Q: A valine sits between a lysine and a methionine in a helical stretch of the target, Ribonuclease VapC from the PVC group. The binder is a 66-residue minibinder.

Target sequence: MTASGVSLVDANVWLALAVGTHFHHAPARSWFDGQLDGSCAFCRITQLALLRHLTNSKVMGSSDVQSQGQAWQTYENIRADPRVVYLDEPIGLTPVFKLLTHSSSPAHKQWTDAYLAAFAECLSLEVVTFDTGFKASPGQHVRLLTPNP

Starting binder: SRQELVDRAIELFEENNGHVFQQVKFPNGERQFVDLVSMDKEEARAFLEQLDESQLQQAIDAAEDQ

Structure prediction before any mutation:
């Protein structure tokens, strides 16, 4: 349960919403259509992730890759929706983030998910993601979206 | 070999928390953009096993570049 009713939305969901040919577009759209005003949050890290993906030709393919200007426009179009808000990083994130990142291995690609989990923990937000491997903080609610059958 | 490419893509699937991207172009000209993040390892392998070597190499290149 989230105290605020606000969900921290993972970049894989934002990308699915932004790209109409995305395999997850329909389930992302279906979920998003049901959301209340002010309830779907970006943070800096998910904003950056979306912009990076949209401008990466190896991700988008040469026919669909966007310029930086186009990526900003895509982001701003999403931000114009009254359901979408941006949240600044909470005070006190670092101790929570450190507690989630104590692996004995390098685990260099886990940093972003751990950051999002810590962000959501600090603000009592639900995390919404397609990532079946998302590692939440203890007691944290994760809304796992699934692809259409 | 093709199997080596599948094995490499699965390694990247695990390293990237499921983010292996694939553009699929159907014979009718329609395109679909796939992110394997919602799949478990078994599902991801089954999907990757269906791809030709060119498609597998594209997925590997995209995954290594993120």

What kind of evidence do we have about this pair?

A: Every structure and every effect on binding here is computed, not measured. Each candidate is compared with the incumbent, the best design so far, which begins as the starting binder.

Q: Would changing the binder's Glu14 to Asp, in the first helix, strengthen its predicted grip on the target?

A: The starting binder has no reliable modelled placement, so Glu14 has no known partner. Predicted binding stays roughly where it is, and the incumbent remains. Asp keeps the negative charge on a shorter side chain, and the placement is still uncertain.

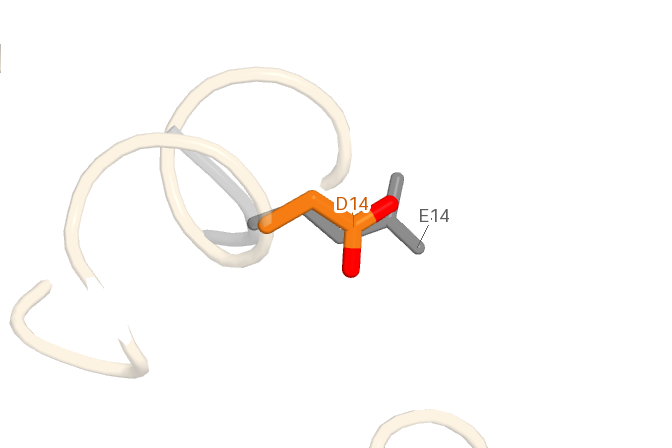
Binder Glu14 to Asp, with no target residue near enough to draw; close-ups show old side chains in gray, new ones in orange and target residues in blue. The close-ups each come from a single predicted structure, whose polar contacts are dashed; the text counts only contacts that most of the models share.

Q: Is Asp65 to Glu, late in the binder's third helix, expected to make a better or a worse binder?

A: Asp65 has no assignable contacts. The prediction is a worse binder, so Asp stays. Glu extends the same charge farther out, but without a settled pose the loss cannot be traced to a contact.

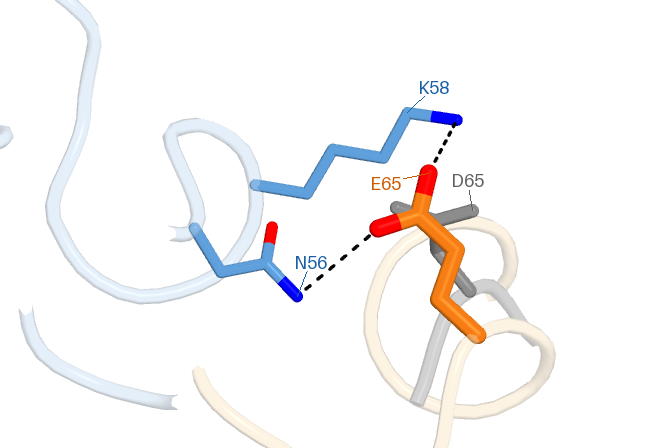
Binder Asp65 to Glu, with target Asn56 and Lys58.

Q: Do His19 to Gln, in a binder loop, and Asp65 to Ile together weaken modelled binding?

A: Neither original residue has a dependable partner. Yes, predicted binding weakens, and the pair is dropped. One change removes a ring and the other swaps a charge for a branched hydrocarbon, but their effects cannot be separated, and the binder remains unplaced.

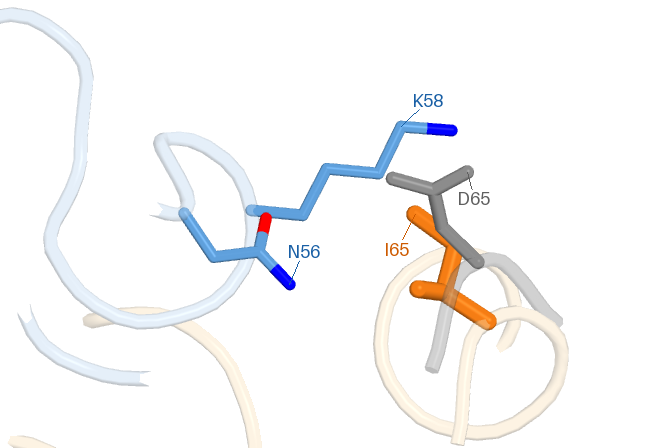
Binder Asp65 to Ile, with target Asn56 and Lys58.

Q: Is the target predicted to be bound less tightly after Ala62 to Asp, in the binder's third helix?

A: What Ala62 touches is unknown at this point. Yes, less tightly, by prediction, so Ala stays. Asp is generally a poorer helix former than Ala, which may matter, though no trustworthy interface emerges to explain the result.

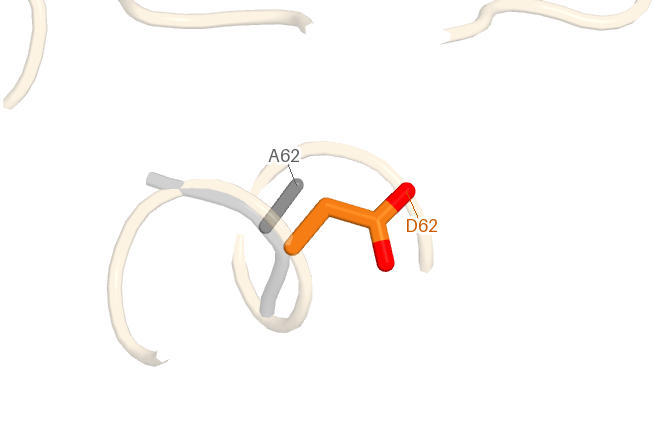
Binder Ala62 to Asp, with the old binder laid onto the new pose and no target residue near enough to draw.

Q: Would Asn16 to Leu in the binder's first helix, Phe21 to Pro in its first strand and Gln58 to Arg in its third helix strengthen the computed grip?

A: None of these has established contacts. No, the modelled grip weakens, and the candidate is set aside with its placement unresolved. Proline lacks the backbone NH that strands use for pairing, a plausible liability, but any of the changes could be responsible.

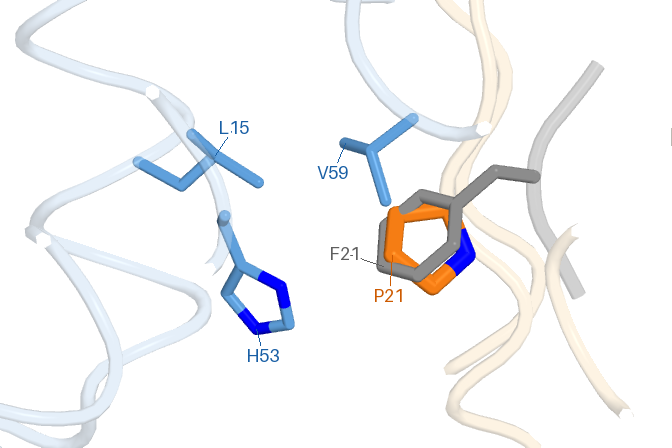
Binder Phe21 to Pro, with target Leu15, His53 and Val59.

Q: How about Arg31 to Leu in the binder's second strand, with Gln58 to Trp and Ala62 to Gln: is the prediction better or worse?

A: The old residues again have no dependable contacts. It is a worse binder in the prediction, and the incumbent holds. Removing a charge and adding hydrophobic bulk yields no settled pose, so there is no structural explanation.

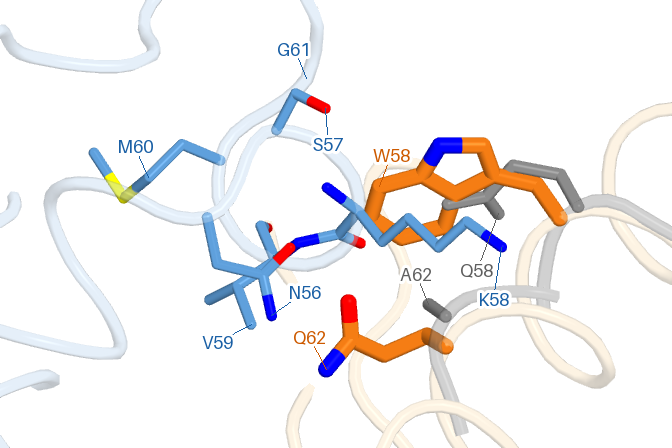
Binder Gln58 to Trp and Ala62 to Gln, with the target stretch from Asn56 to Gly61.

Q: Does Gln66 to Lys, at the binder's C-terminus, weaken predicted binding?

A: Gln66 has no identifiable partner. Yes, it is expected to, and Gln stays. The change adds positive charge to the tail, but where that charge sits relative to the target is uncertain.

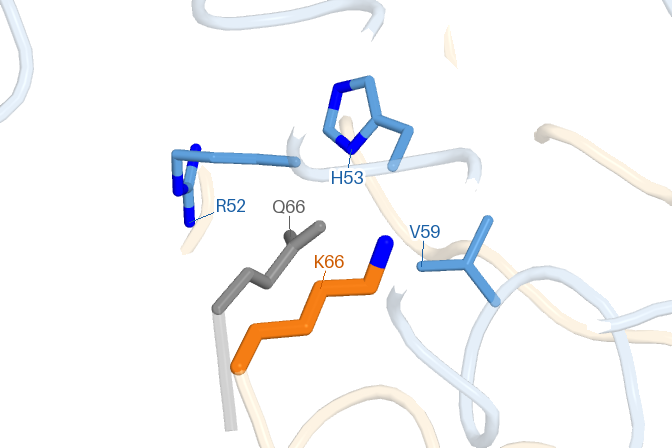
Binder Gln66 to Lys, with target Arg52, His53 and Val59.

Q: Is the target expected to be held less tightly after Asp61 to Val, in the binder's third helix, and Gln66 to Asn?

A: Neither starting residue can be tied to the target. Yes, the computed hold is looser, and both changes are discarded. The helix loses a charge and the tail gets a shorter amide, but the binder still finds no clear position.

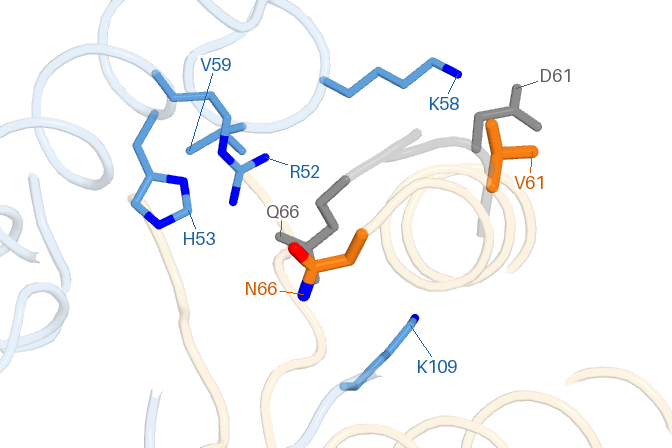
Binder Gln66 to Asn and Asp61 to Val, with target Arg52, His53, Lys58, Val59 and Lys109.

Q: Would Asp35 to Asn, in the binder's second strand, strengthen the modelled grip?

A: Asp35's contacts are undetermined. No, the predicted grip weakens, so Asp stays. Asn has nearly the same shape without the charge, hinting that the carboxylate is useful, though the pose is too uncertain to say how.

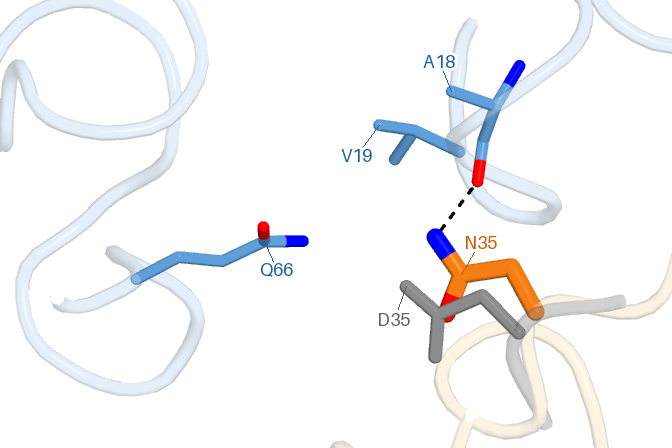
Binder Asp35 to Asn, with the old binder laid onto the new pose and target Ala18, Val19 and Gln66 drawn.

Q: Are Asn17 to Asp, in a binder loop, and Gln23 to Met, in the first strand, expected to make a better or a worse binder?

A: Neither old residue has a known partner. The prediction is a far better binder, which becomes the incumbent and has a well-defined pose. Met23 makes a backbone-to-backbone hydrogen bond with target Val59 and rests against target Met60 and Asp64. Asp17 only grazes target Gln110 and Asp131.

Gln could make the same backbone bond, so the inference is that Met's flexible, nonpolar side chain suits the Met60 surface and helps seat the strand. Because the changes arrive together, neither can take sole credit.

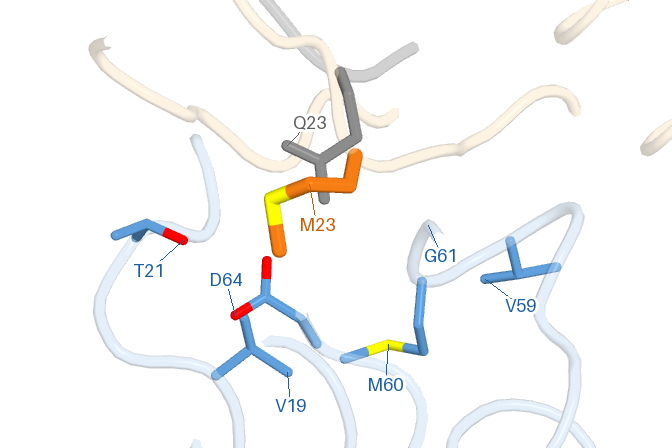
Binder Gln23 to Met, with target Val19, Thr21, Val59, Met60, Gly61 and Asp64.

Q: Does Phe21 to Tyr, on the binder's first strand, weaken computed binding?

A: In the incumbent, Phe21 nestles against target Leu15, His53 and Val59. Yes, predicted binding weakens, and Phe is kept. Tyr gains a hydrogen bond to His53 and still touches His53 and Val59, but loses Leu15. Accommodating the hydroxyl probably shifts the ring away from nonpolar packing that is worth more than the new bond.

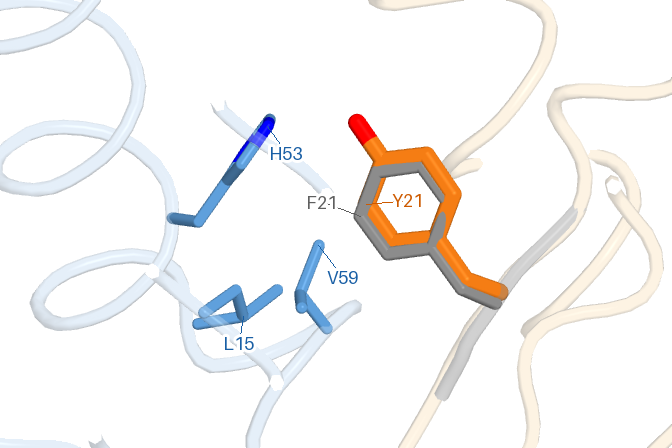
Binder Phe21 to Tyr, with target Leu15, His53 and Val59.

Q: Is the target predicted to be bound less tightly after the binder changes Glu14 to Asp, His19 to Lys and Asp65 to Ser?

A: Glu14 has no lasting target contact. His19 lies against target Asp131 and hydrogen bonds to it, while Asp65 just brushes target Arg52, Asn56 and Lys58. No, more tightly, according to the model, and this candidate becomes the incumbent.

Asp14 still makes no steady contact. Lys19 forms salt bridges with target Asp113 and Asp131, and Ser65 hydrogen bonds to target Asn56 while lying against Lys58. A long, positive side chain plausibly suits the acidic patch, and a small hydroxyl may fit beside Asn56 better than the Asp, Glu or Ile seen at position 65. No candidate isolates either contribution.

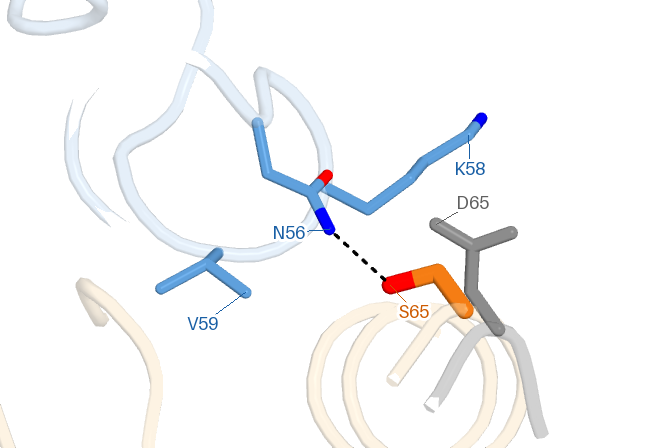
Binder Asp65 to Ser, with target Asn56, Lys58 and Val59.

Q: Would Phe21 to Ser and Met23 to Phe in the binder's first strand, with Gln32 to Leu in the second, strengthen the modelled grip?

A: Phe21 covers target Leu15, His53 and Val59. Met23 pairs with the Val59 backbone and contacts target Met60 and Asp64, and Gln32 skims target Thr21 and Phe23. No, the predicted grip is far weaker, and the incumbent stays.

The binder no longer has a credible placement. Ser cannot fill the space of an aromatic ring, and rigid Phe may not fit where Met bends into place. Either could unseat the strand, and Leu32 may contribute too.

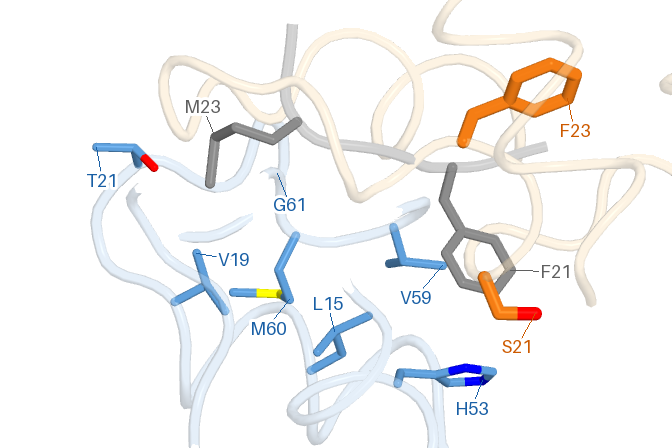
Binder Met23 to Phe and Phe21 to Ser, with the candidate laid onto the earlier pose and target residues including Leu15, His53, Val59 and Met60 drawn.

Q: Are Gln22 to His, in the binder's first strand, and Ala62 to Leu, in its third helix, expected to make it better or worse?

A: Both old residues lean on target Val59. The binder is predicted to be worse, so neither change is kept. His22 still touches Val59, and Leu62 touches both Val59 and target Lys58, but binder Ser65 loses its hydrogen bond to target Asn56. The larger Leu may nudge the helix out of position, although His22 cannot be excluded as the cause.

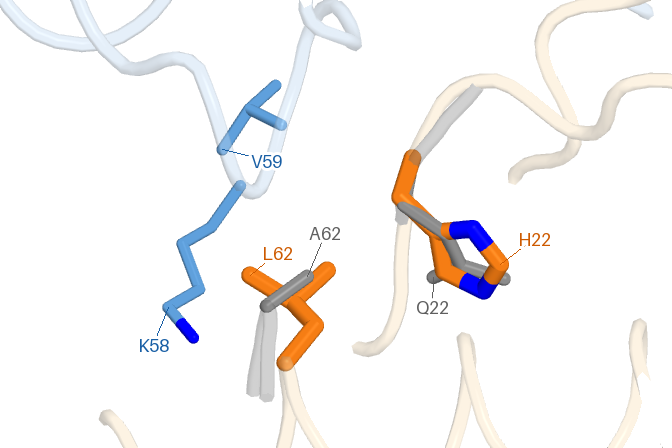
Binder Ala62 to Leu and Gln22 to His, with target Lys58 and Val59.

Q: Does the binder change Gln22 to Phe, on its own, weaken modelled binding?

A: Gln22 rests on target Val59. No, it greatly strengthens predicted binding, and the candidate becomes the incumbent. Yet Phe22 makes only glancing contact with target Lys58 and Val59. Elsewhere, binder Lys19 loses its salt bridge to target Asp131, and binder Asp35 loses contact with target His22.

These contacts do not explain the gain. Phe favors strands and might steady the binder's own fold, but that is conjecture.

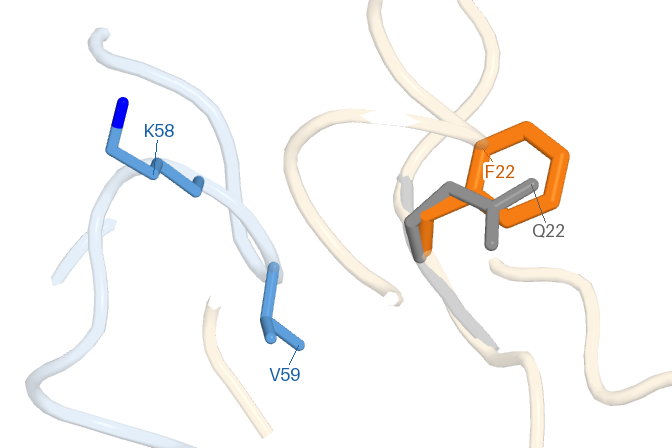
Binder Gln22 to Phe, with target Lys58 and Val59.

Q: Is the target predicted to be bound less tightly after Asp35 to Ser, in the binder's second strand?

A: Asp35 sits against target His24. Yes, less tightly in the prediction, so Asp stays. Ser35 only grazes target His22, Phe23 and His24. Binder Lys19 regains its salt bridge to target Asp131 and binder Gln66 now touches target Val59, but these do not compensate. Since Asn also fares worse here, albeit in an unplaced design, a carboxylate may suit the neighboring histidines.

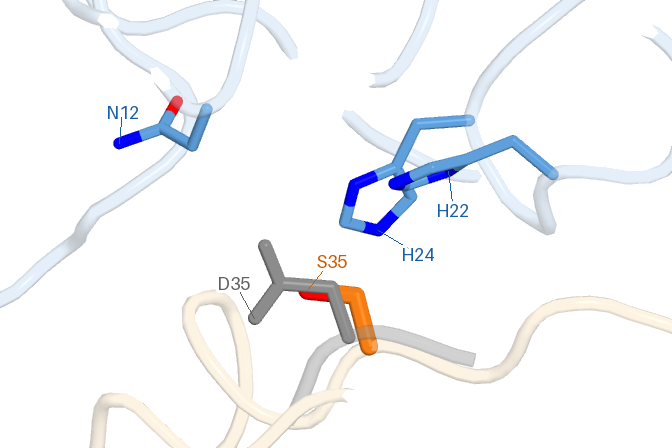
Binder Asp35 to Ser, with target Asn12, His22 and His24.

Q: Which design is best overall?

A: It is the incumbent carrying Glu14 to Asp, Asn17 to Asp, His19 to Lys, Gln22 to Phe, Gln23 to Met and Asp65 to Ser. Its predicted binding is far better than the starting binder's, and its interface is modelled with confidence.

Its sequence is: SRQELVDRAIELFDENDGKVFFMVKFPNGERQFVDLVSMDKEEARAFLEQLDESQLQQAIDAAESQ

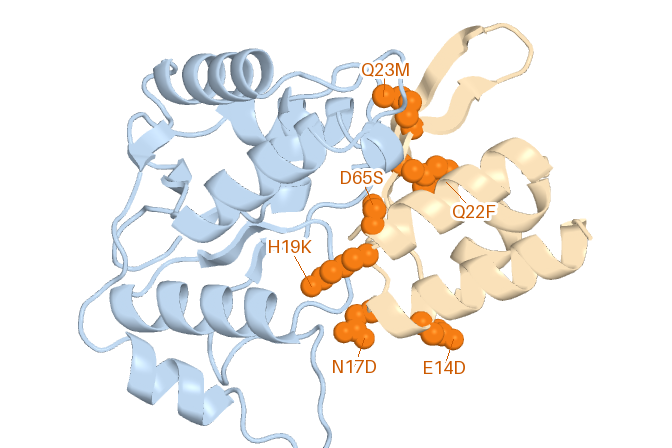
The whole final complex, with the target pale blue, the binder pale orange and side chains that differ from the start as orange spheres.

Q: What does this target want from a binder?

A: The predictions favor nonpolar packing around target Val59, supported by backbone hydrogen bonds. Binder Phe21 covers target Leu15, His53 and Val59, while flexible Met23 lies on Met60 and pairs with Val59's backbone. Binder Phe33, never varied, contacts target Leu15, Val19, His22, Val59 and Met60, and pairs with the backbone of Thr21 and Phe23. Binder Val37, also untested, rests on target Phe130 and Asp131 and bonds to Thr132. Phe at binder position 22 is strongly favored, for unclear reasons.

Around that core, the models favor complementary charges and small side chains. Binder Lys19 meets target Asp113, Arg31 meets target Asp64, and Asp35 lies beside target His24. Binder Ser38 and Ser65 hydrogen bond to target His24 and Asn56 respectively, and Ala62 fits against Val59.

The predictions argue against a hydroxyl on the ring at binder position 21 and against removing the charge at 35. More tentatively, they disfavor losing the ring at 21, a rigid aromatic at 23 and larger residues at 62. An added hydrogen bond or salt bridge does not by itself ensure better predicted binding.